# Substitutions in a minibinder against AC9 transposase

A lone tryptophan marks the binding site on the AC9 transposase of Nototheniidae, a surface built from strands, helices and loops. The target sequence, which may be a single domain of the protein, is: MRSHLSAKHAKEVPTEKDAAQPAITNFTSRPRRCDDRRAGDITALITNMIVKDMLPISFVEGGGFLEFMASLEPDYRVPGRTTMTKRIEKLYKDKAEDLRRSLSTVSKVSITTDGWTALTTESYVTITCHYIDSEWEMKSAVLQTRATPEQHMAENLAEGLRSATESWGILEKVKNNQAMKAIT

The starting design is a 72-residue minibinder: MSRGRRRTSFLLDNISEDITFEEVKEIAREMAEEFGLDLDPEDIEEYKVRKLPDSDPNDPFYLLKLWVRRRN

Predicted complex (target, then binder):
């Protein structure tokens, strides 16, 4: 009682490799797309870089930047200008909402300005708010960044301080900081 | 860069336009301590006080500008 023997096994060999075995082949046989989490992290880092370094939005279209990114993350695609603009706008809006929430619980702030030159021909000033938040942590938040030509720095700074204190409604939180009441 | 020093300013009330350098250093110490600012009073090399234009003459605000030695 012998079962039949199949001799037709040669013609049924798959033309592609055994997909169940070659986990390494899956890594090497096709270009890999960047993981969604990693792609999101990279995009967020690029967005933050543009904001922190005050780069033009067109930076993401620059050939040098694109070559740099292609070398480091070949499977990642840099989003276009429209997408990056929307992300930058959302970042500013979300940061503003967070800051207003934090400041609503704070009675005292310090407002400072700091100047630096990002490039040899461009000078910038930041207007920064300092406070202790509801969790007893020291916080700083940039209220405004302005380009300040040196010949108009004093005028530009005064306007920036007026704009910042008015738009954020924080002038009363600056008053009577402890140090100087006895001196005047 | 023109001087190699950091420039920073404070918005303050209740100070004098004739404020002395020792008083400026005391303000800087107290503000840095209270608000956690990266400012050492001993690094202050120069200061100027300017009354903020359009402030209420009965409740004026001042801009205390500091020139601060850079660290590294």
């Amino acid at each position: 009682m012998r079962s039949h023997l199949s001799a037709k096994h040669a013609k049924e060999v798959p033309t592609e490799k055994d997909a169940a075995q070659p986990a390494i082949t899956n890594f090497t046989s096709r270009p890999r797309r960047c993981d969604d989490r990693r792609a999101g992290d990279i995009t967020a880092l690029i967005t933050n870089m543009i904001v922190k370094d005050m780069l033009p939005i067109s930076f993401v279209e620059g050939g040098g930047f694109l070559e740099f990114m292609a070398s480091l993350e070949p499977d990642y695609r840099v989003p276009g200008r429209t997408t990056m603009t929307k992300r930058i706008e959302k970042l500013y809006k979300d940061k503003a909402e967070d800051l207003r929430r934090s400041l609503s619980t704070v009675s005292k702030v310090s407002i400072t300005t700091d100047g630096w030159t990002a490039l040899t021909t461009e000078s910038y000033v930041t207007i920064t708010c300092h406070y202790i938040d509801s969790e007893w942590e020291m916080k700083s938040a940039v209220l405004q960044t302005r380009a300040t030509p040196e010949q108009h720095m004093a005028e530009n700074l005064a306007e920036g301080l007026r704009s910042a204190t008015e738009s954020w409604g924080i002038l009363e939180k600056v008053k009577n900081n402890q140090a100087m009441k006895a001196i005047t | 860069m023109s001087r190699g020093r950091r420039r920073t300013s404070f918005l303050l009330d209740n100070i004098s336009e004739d404020i002395t350098f020792e008083e400026v250093k005391e303000i800087a110490r107290e503000m840095a301590e209270e608000f956690g600012l990266d400012l050492d009073p001993e690094d202050i090399e120069e200061y100027k006080v300017r009354k903020l234009p359009d402030s209420d003459p009965n409740d004026p605000f001042y801009l205390l500008k500091l020139w601060v030695r850079r660290r590294n």

Every structure and effect described here comes from computational prediction, and none from measurement. Each step alters the parent, meaning the best design so far. All substitutions are in the binder, and all residues numbered above 100 belong to the target.

Step 1. The R7Q and F61D variant is predicted to be a greatly impaired binder. In the parent, R7 on the first strand only grazes the target around G115 and M153, while the loop residue F61 rests against L171, V174 and K175. The variant cannot be placed reliably on the target. Putting a carboxylate against a largely nonpolar patch is a plausible cause, but the two substitutions cannot be separated. Neither is kept.

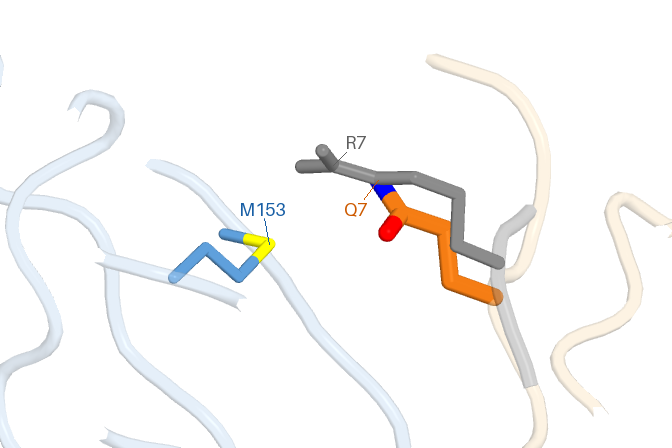
R7Q beside target M153, with the old side chain in gray, the new one in orange and the target in blue. Each close-up shows one of several predicted models, with close polar atoms joined by dashes; a bond that most other predictions lack is treated as absent in the text.

Step 2. Under S9Y, predicted binding to the target is severely impaired. Binder S9 pairs backbone to backbone with the target strand at T113 and makes a further hydrogen bond to that residue. With tyrosine, no dependable binding mode emerges, perhaps because the ring is too bulky for such closely paired strands. S9 stays.

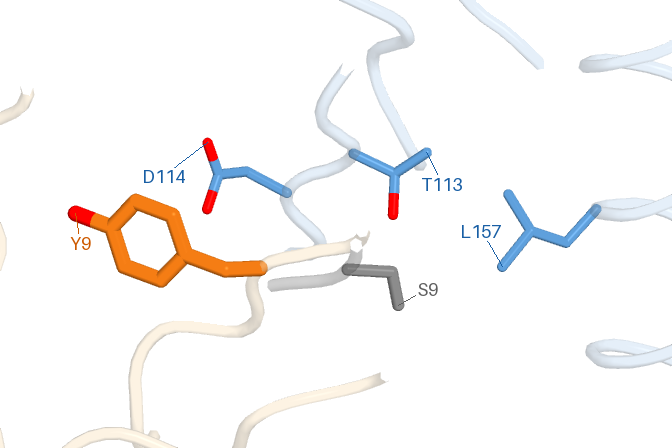
S9Y laid onto the parent's pose, with target T113, D114 and L157.

Step 3. Given D13W and F35N, modelled binding drops sharply. The parent's loop residue D13 lies against K175 and hydrogen-bonds to the backbone of N176. F35, on the first helix, nestles among V109, S110, H130, Y131 and N177. The variant's position is uncertain. Asparagine probably cannot fill the space the ring leaves, though the bulky tryptophan could also be responsible. Both are discarded.

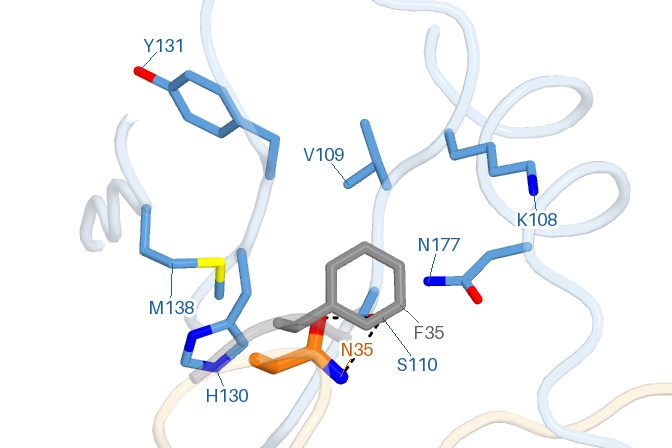
F35N among target residues including V109, S110, H130, Y131 and N177.

Step 4. For I19F, the computed verdict is an impaired binder. I19 sits in a loop and has no consistent contact with the target. Phenylalanine reaches M180, but binder L11 loses its packing against V174, so the new contact may come at the expense of the existing fit. The parent stands.

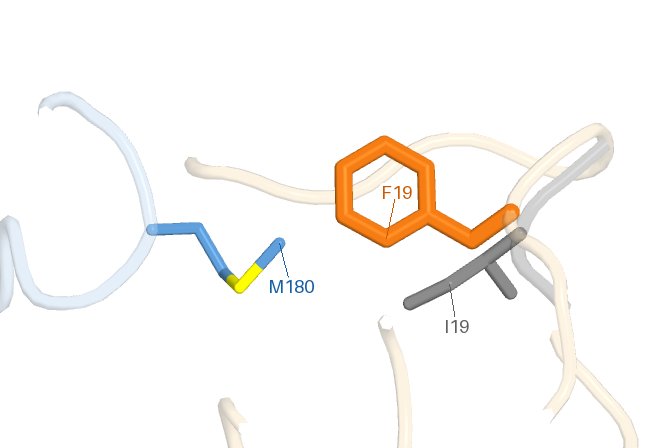
I19F beside target M180.

Step 5. With S9A, binding is predicted to be impaired. Alanine could still pair with T113 through its backbone, but it has no hydroxyl to offer, and the complex is no longer well defined. Taken with the larger loss for tyrosine, this suggests that the position suits a side chain both small and polar. Serine is retained.

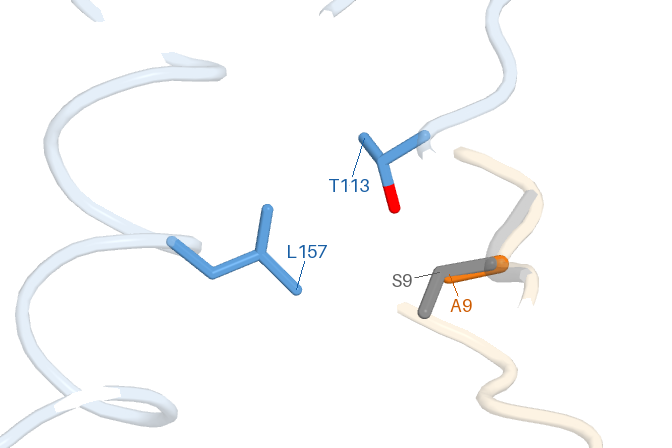
S9A with target T113 and L157.

Step 6. Given E34Q, predicted binding rises. E34, on the first helix, forms a salt bridge with K108, whereas the neutral glutamine only brushes K108, I132 and N177. Elsewhere, binder D13 gains a backbone hydrogen bond to Q178, and binder E30 bonds to the backbone of A179. Giving up the salt bridge may let the binder settle against this target loop. The variant becomes the parent.

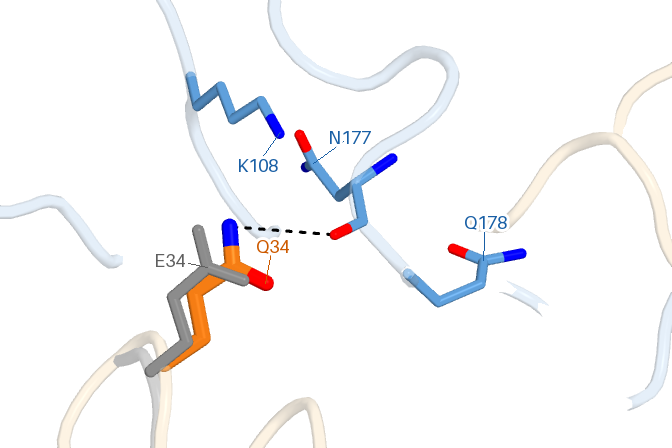
E34Q with target K108, N177 and Q178.

Step 7. The R7A variant is modelled as a much poorer binder. R7 makes only glancing contact with the target strand from T113 to W116, yet cutting it back to alanine leaves no trustworthy placement. The parent's contacts do not explain so large a loss. R7 stays.

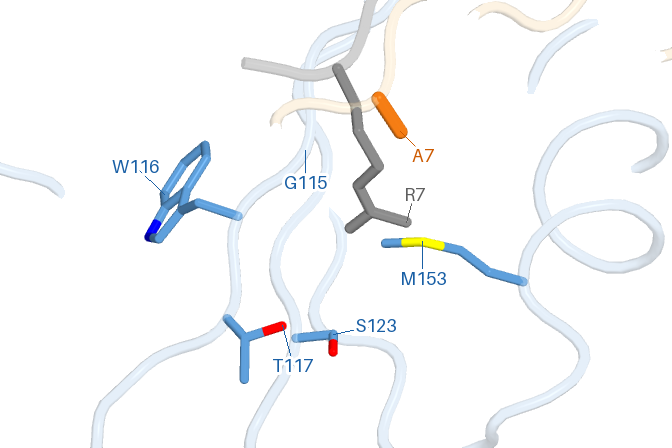
R7A near target G115, W116, T117 and M153.

Step 8. Under R70L, computed binding is heavily impaired. R70 lies in a loop near the binder's C terminus and has no stable partner on the target, but the leucine variant fails to dock convincingly. Here too the contacts offer no explanation, and the substitution is dropped.

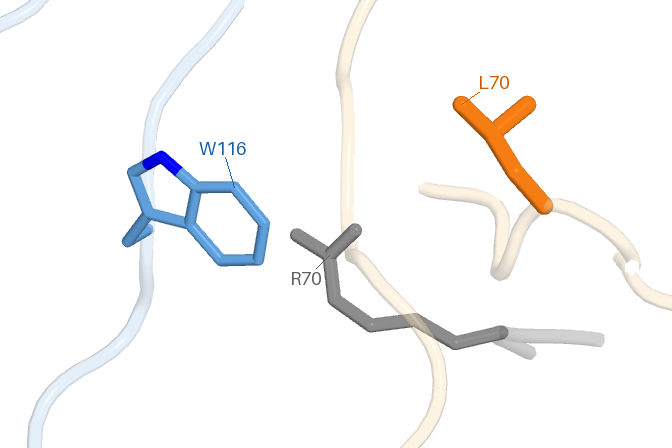
R70L laid onto the parent's pose, with target W116.

Step 9. With R7K and G36K, expected binding falls steeply. In the parent, R7 skims the target strand and the loop residue G36 lightly touches M138. The variant has no clear binding mode. Lysine keeps the charge at position 7 but lacks arginine's guanidinium group, while replacing glycine may strain the turn after the helix. Either could matter, and neither is carried forward.

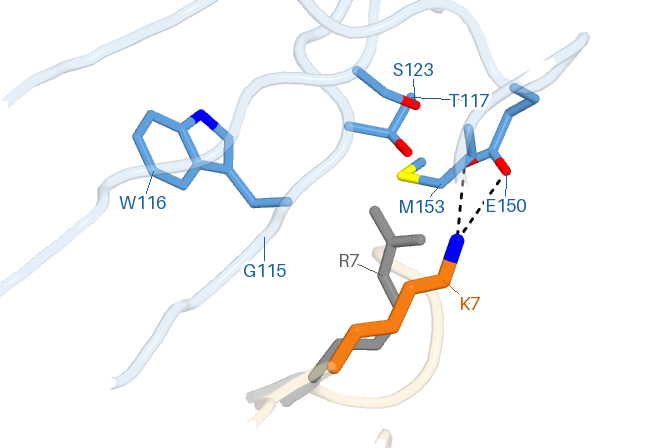
R7K near target G115, W116, E150 and M153.

Step 10. For S9E with D13G, the predicted verdict is a greatly impaired binder. In this parent, S9 pairs with T113 through the backbone alone, and D13 touches K175 and hydrogen-bonds to N176 and Q178. The variant cannot be positioned with confidence. Glutamate may crowd the strand pairing and glycine may loosen the loop, but their shares are unknown. The parent is unchanged.

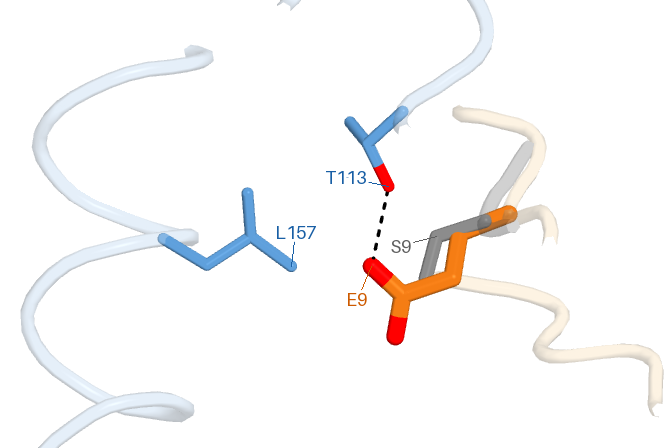
S9E with target T113 and L157.

Step 11. Under N14D, modelled binding is impaired. The loop residue N14 hydrogen-bonds to N176. Aspartate loses that bond and only grazes I183, possibly because it lacks the amide's hydrogen-bond donor. Binder S9 regains its extra hydrogen bond to T113, which evidently does not compensate. N14 stays.

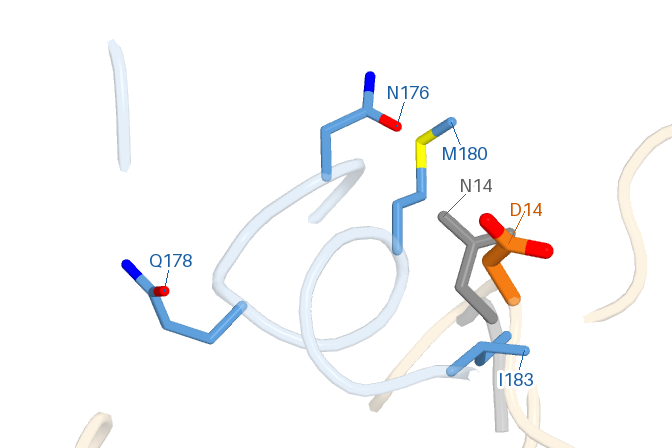
N14D with target N176, Q178, M180 and I183.

Step 12. Given L37Q and D59T, predicted binding drops a long way. Both positions lie in loops. Q37 keeps leucine's contact with H130 and adds a hydrogen bond to S110. T59 makes just a hydrogen bond to K175, where aspartate has both packing and a salt bridge. Binder M31 also loses contact with N177. The new bonds seem a poor exchange for a charge pair and a nonpolar side chain, although neither substitution is tested alone. Both are set aside.

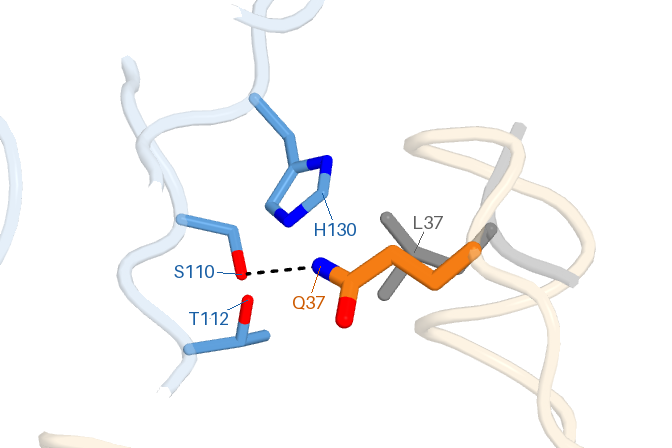
L37Q with target S110, T112 and H130.

Step 13. The F10V variant is predicted to be an improved binder. F10, on the first strand, leans on T112, while the smaller valine makes only light contact with S110, I111 and T112. Binder L37 now packs against T112, and binder L52 against L161. Valine is well suited to strands, and removing the ring may let other side chains close in. This variant is the new parent.

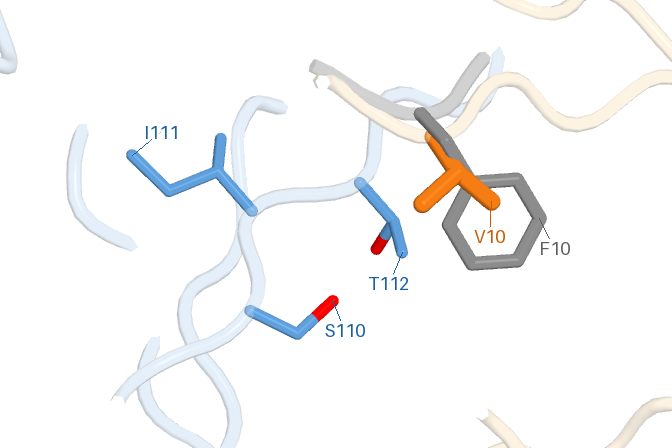
F10V with target S110, I111 and T112.

Step 14. Under L11Q and E30R, computed binding is severely impaired. L11 pairs with the backbone of I111 and tucks its side chain among I111, L161 and V174. E30, on the first helix, touches A179 and bonds to its backbone. No reliable complex emerges for the variant. A polar amide in that hydrophobic cluster is a likely cost, and the charge reversal may contribute too. Neither is kept.

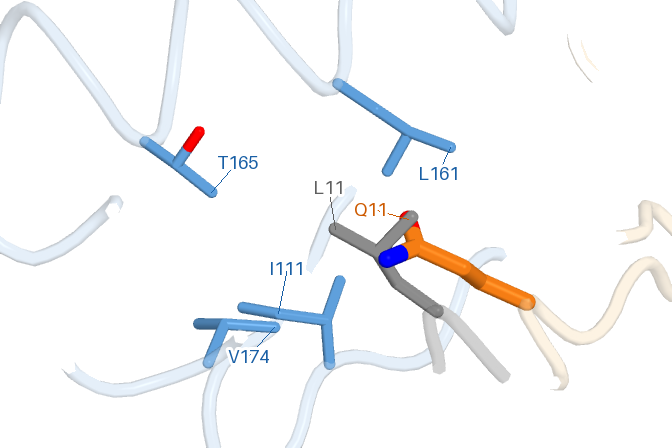
L11Q with target I111, L161, T165 and V174.

Step 15. Given T8L and D54W, predicted binding rises. On the first strand, L8 packs against D114 in place of threonine's hydrogen bond. In a loop, W54 trades aspartate's salt bridge with R162 for packing across A158, L161, R162 and L171, plus a hydrogen bond to the A158 backbone. The binder shifts: R7 pairs with the backbone of G115, S9 adds a hydrogen bond to T113, and V10 settles onto T112. The D13–Q178 and N14–N176 bonds are lost, as is binder E23's contact with M180. The broad indole plausibly suits this helical surface, but the gain belongs to the pair, and both are kept.

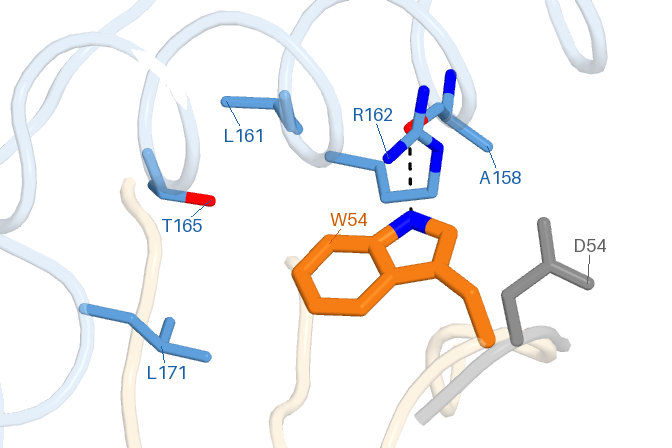
D54W with target A158, L161, R162, T165 and L171.

The best design overall carries T8L, F10V, E34Q and D54W. Its interface is modelled with confidence, and it is predicted to bind far better than the starting design. Its sequence is: MSRGRRRLSVLLDNISEDITFEEVKEIAREMAEQFGLDLDPEDIEEYKVRKLPWSDPNDPFYLLKLWVRRRN

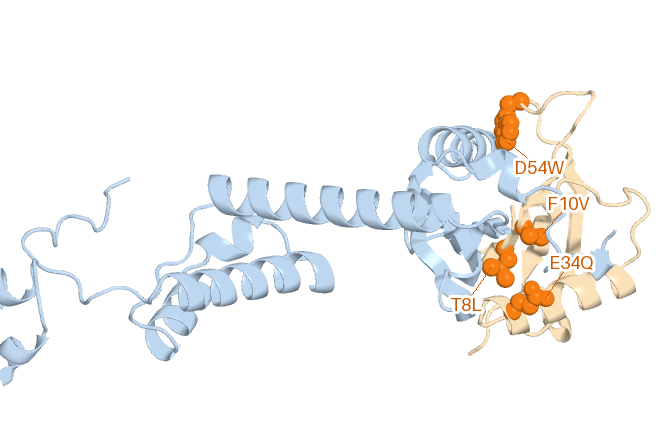
The final complex, with the target in pale blue, the binder in pale orange and the side chains changed by T8L, F10V, E34Q and D54W as orange spheres.

## What the target wants from a binder

The predictions favor a binder strand whose positions 7, 9 and 11 pair with the backbone of target G115, T113 and I111. Arginines at 6 and 7 meet D114 and E150, and serine is preferred at 9. Valine does better than phenylalanine at 10, while leucines at 8 and 11 supply packing.

Around this strand, the favored design uses large nonpolar side chains. Binder L52, W54, F61 and L63 cover the helical surface from L157 to V174, F35 sits against H130 and its neighbors, and L12, I15, I27 and M31 gather around M180 and I183. At the polar positions, the predictions favor neutral glutamine over glutamate at 34 and asparagine over aspartate at 14, with aspartates at 13 and 59 retained beside K175.

They disfavor alanine at 7, alanine or tyrosine at 9, phenylalanine at 19 and leucine at 70. Polar replacements at 11, 35, 37 and 61 also look best avoided, though each is seen only alongside a second substitution.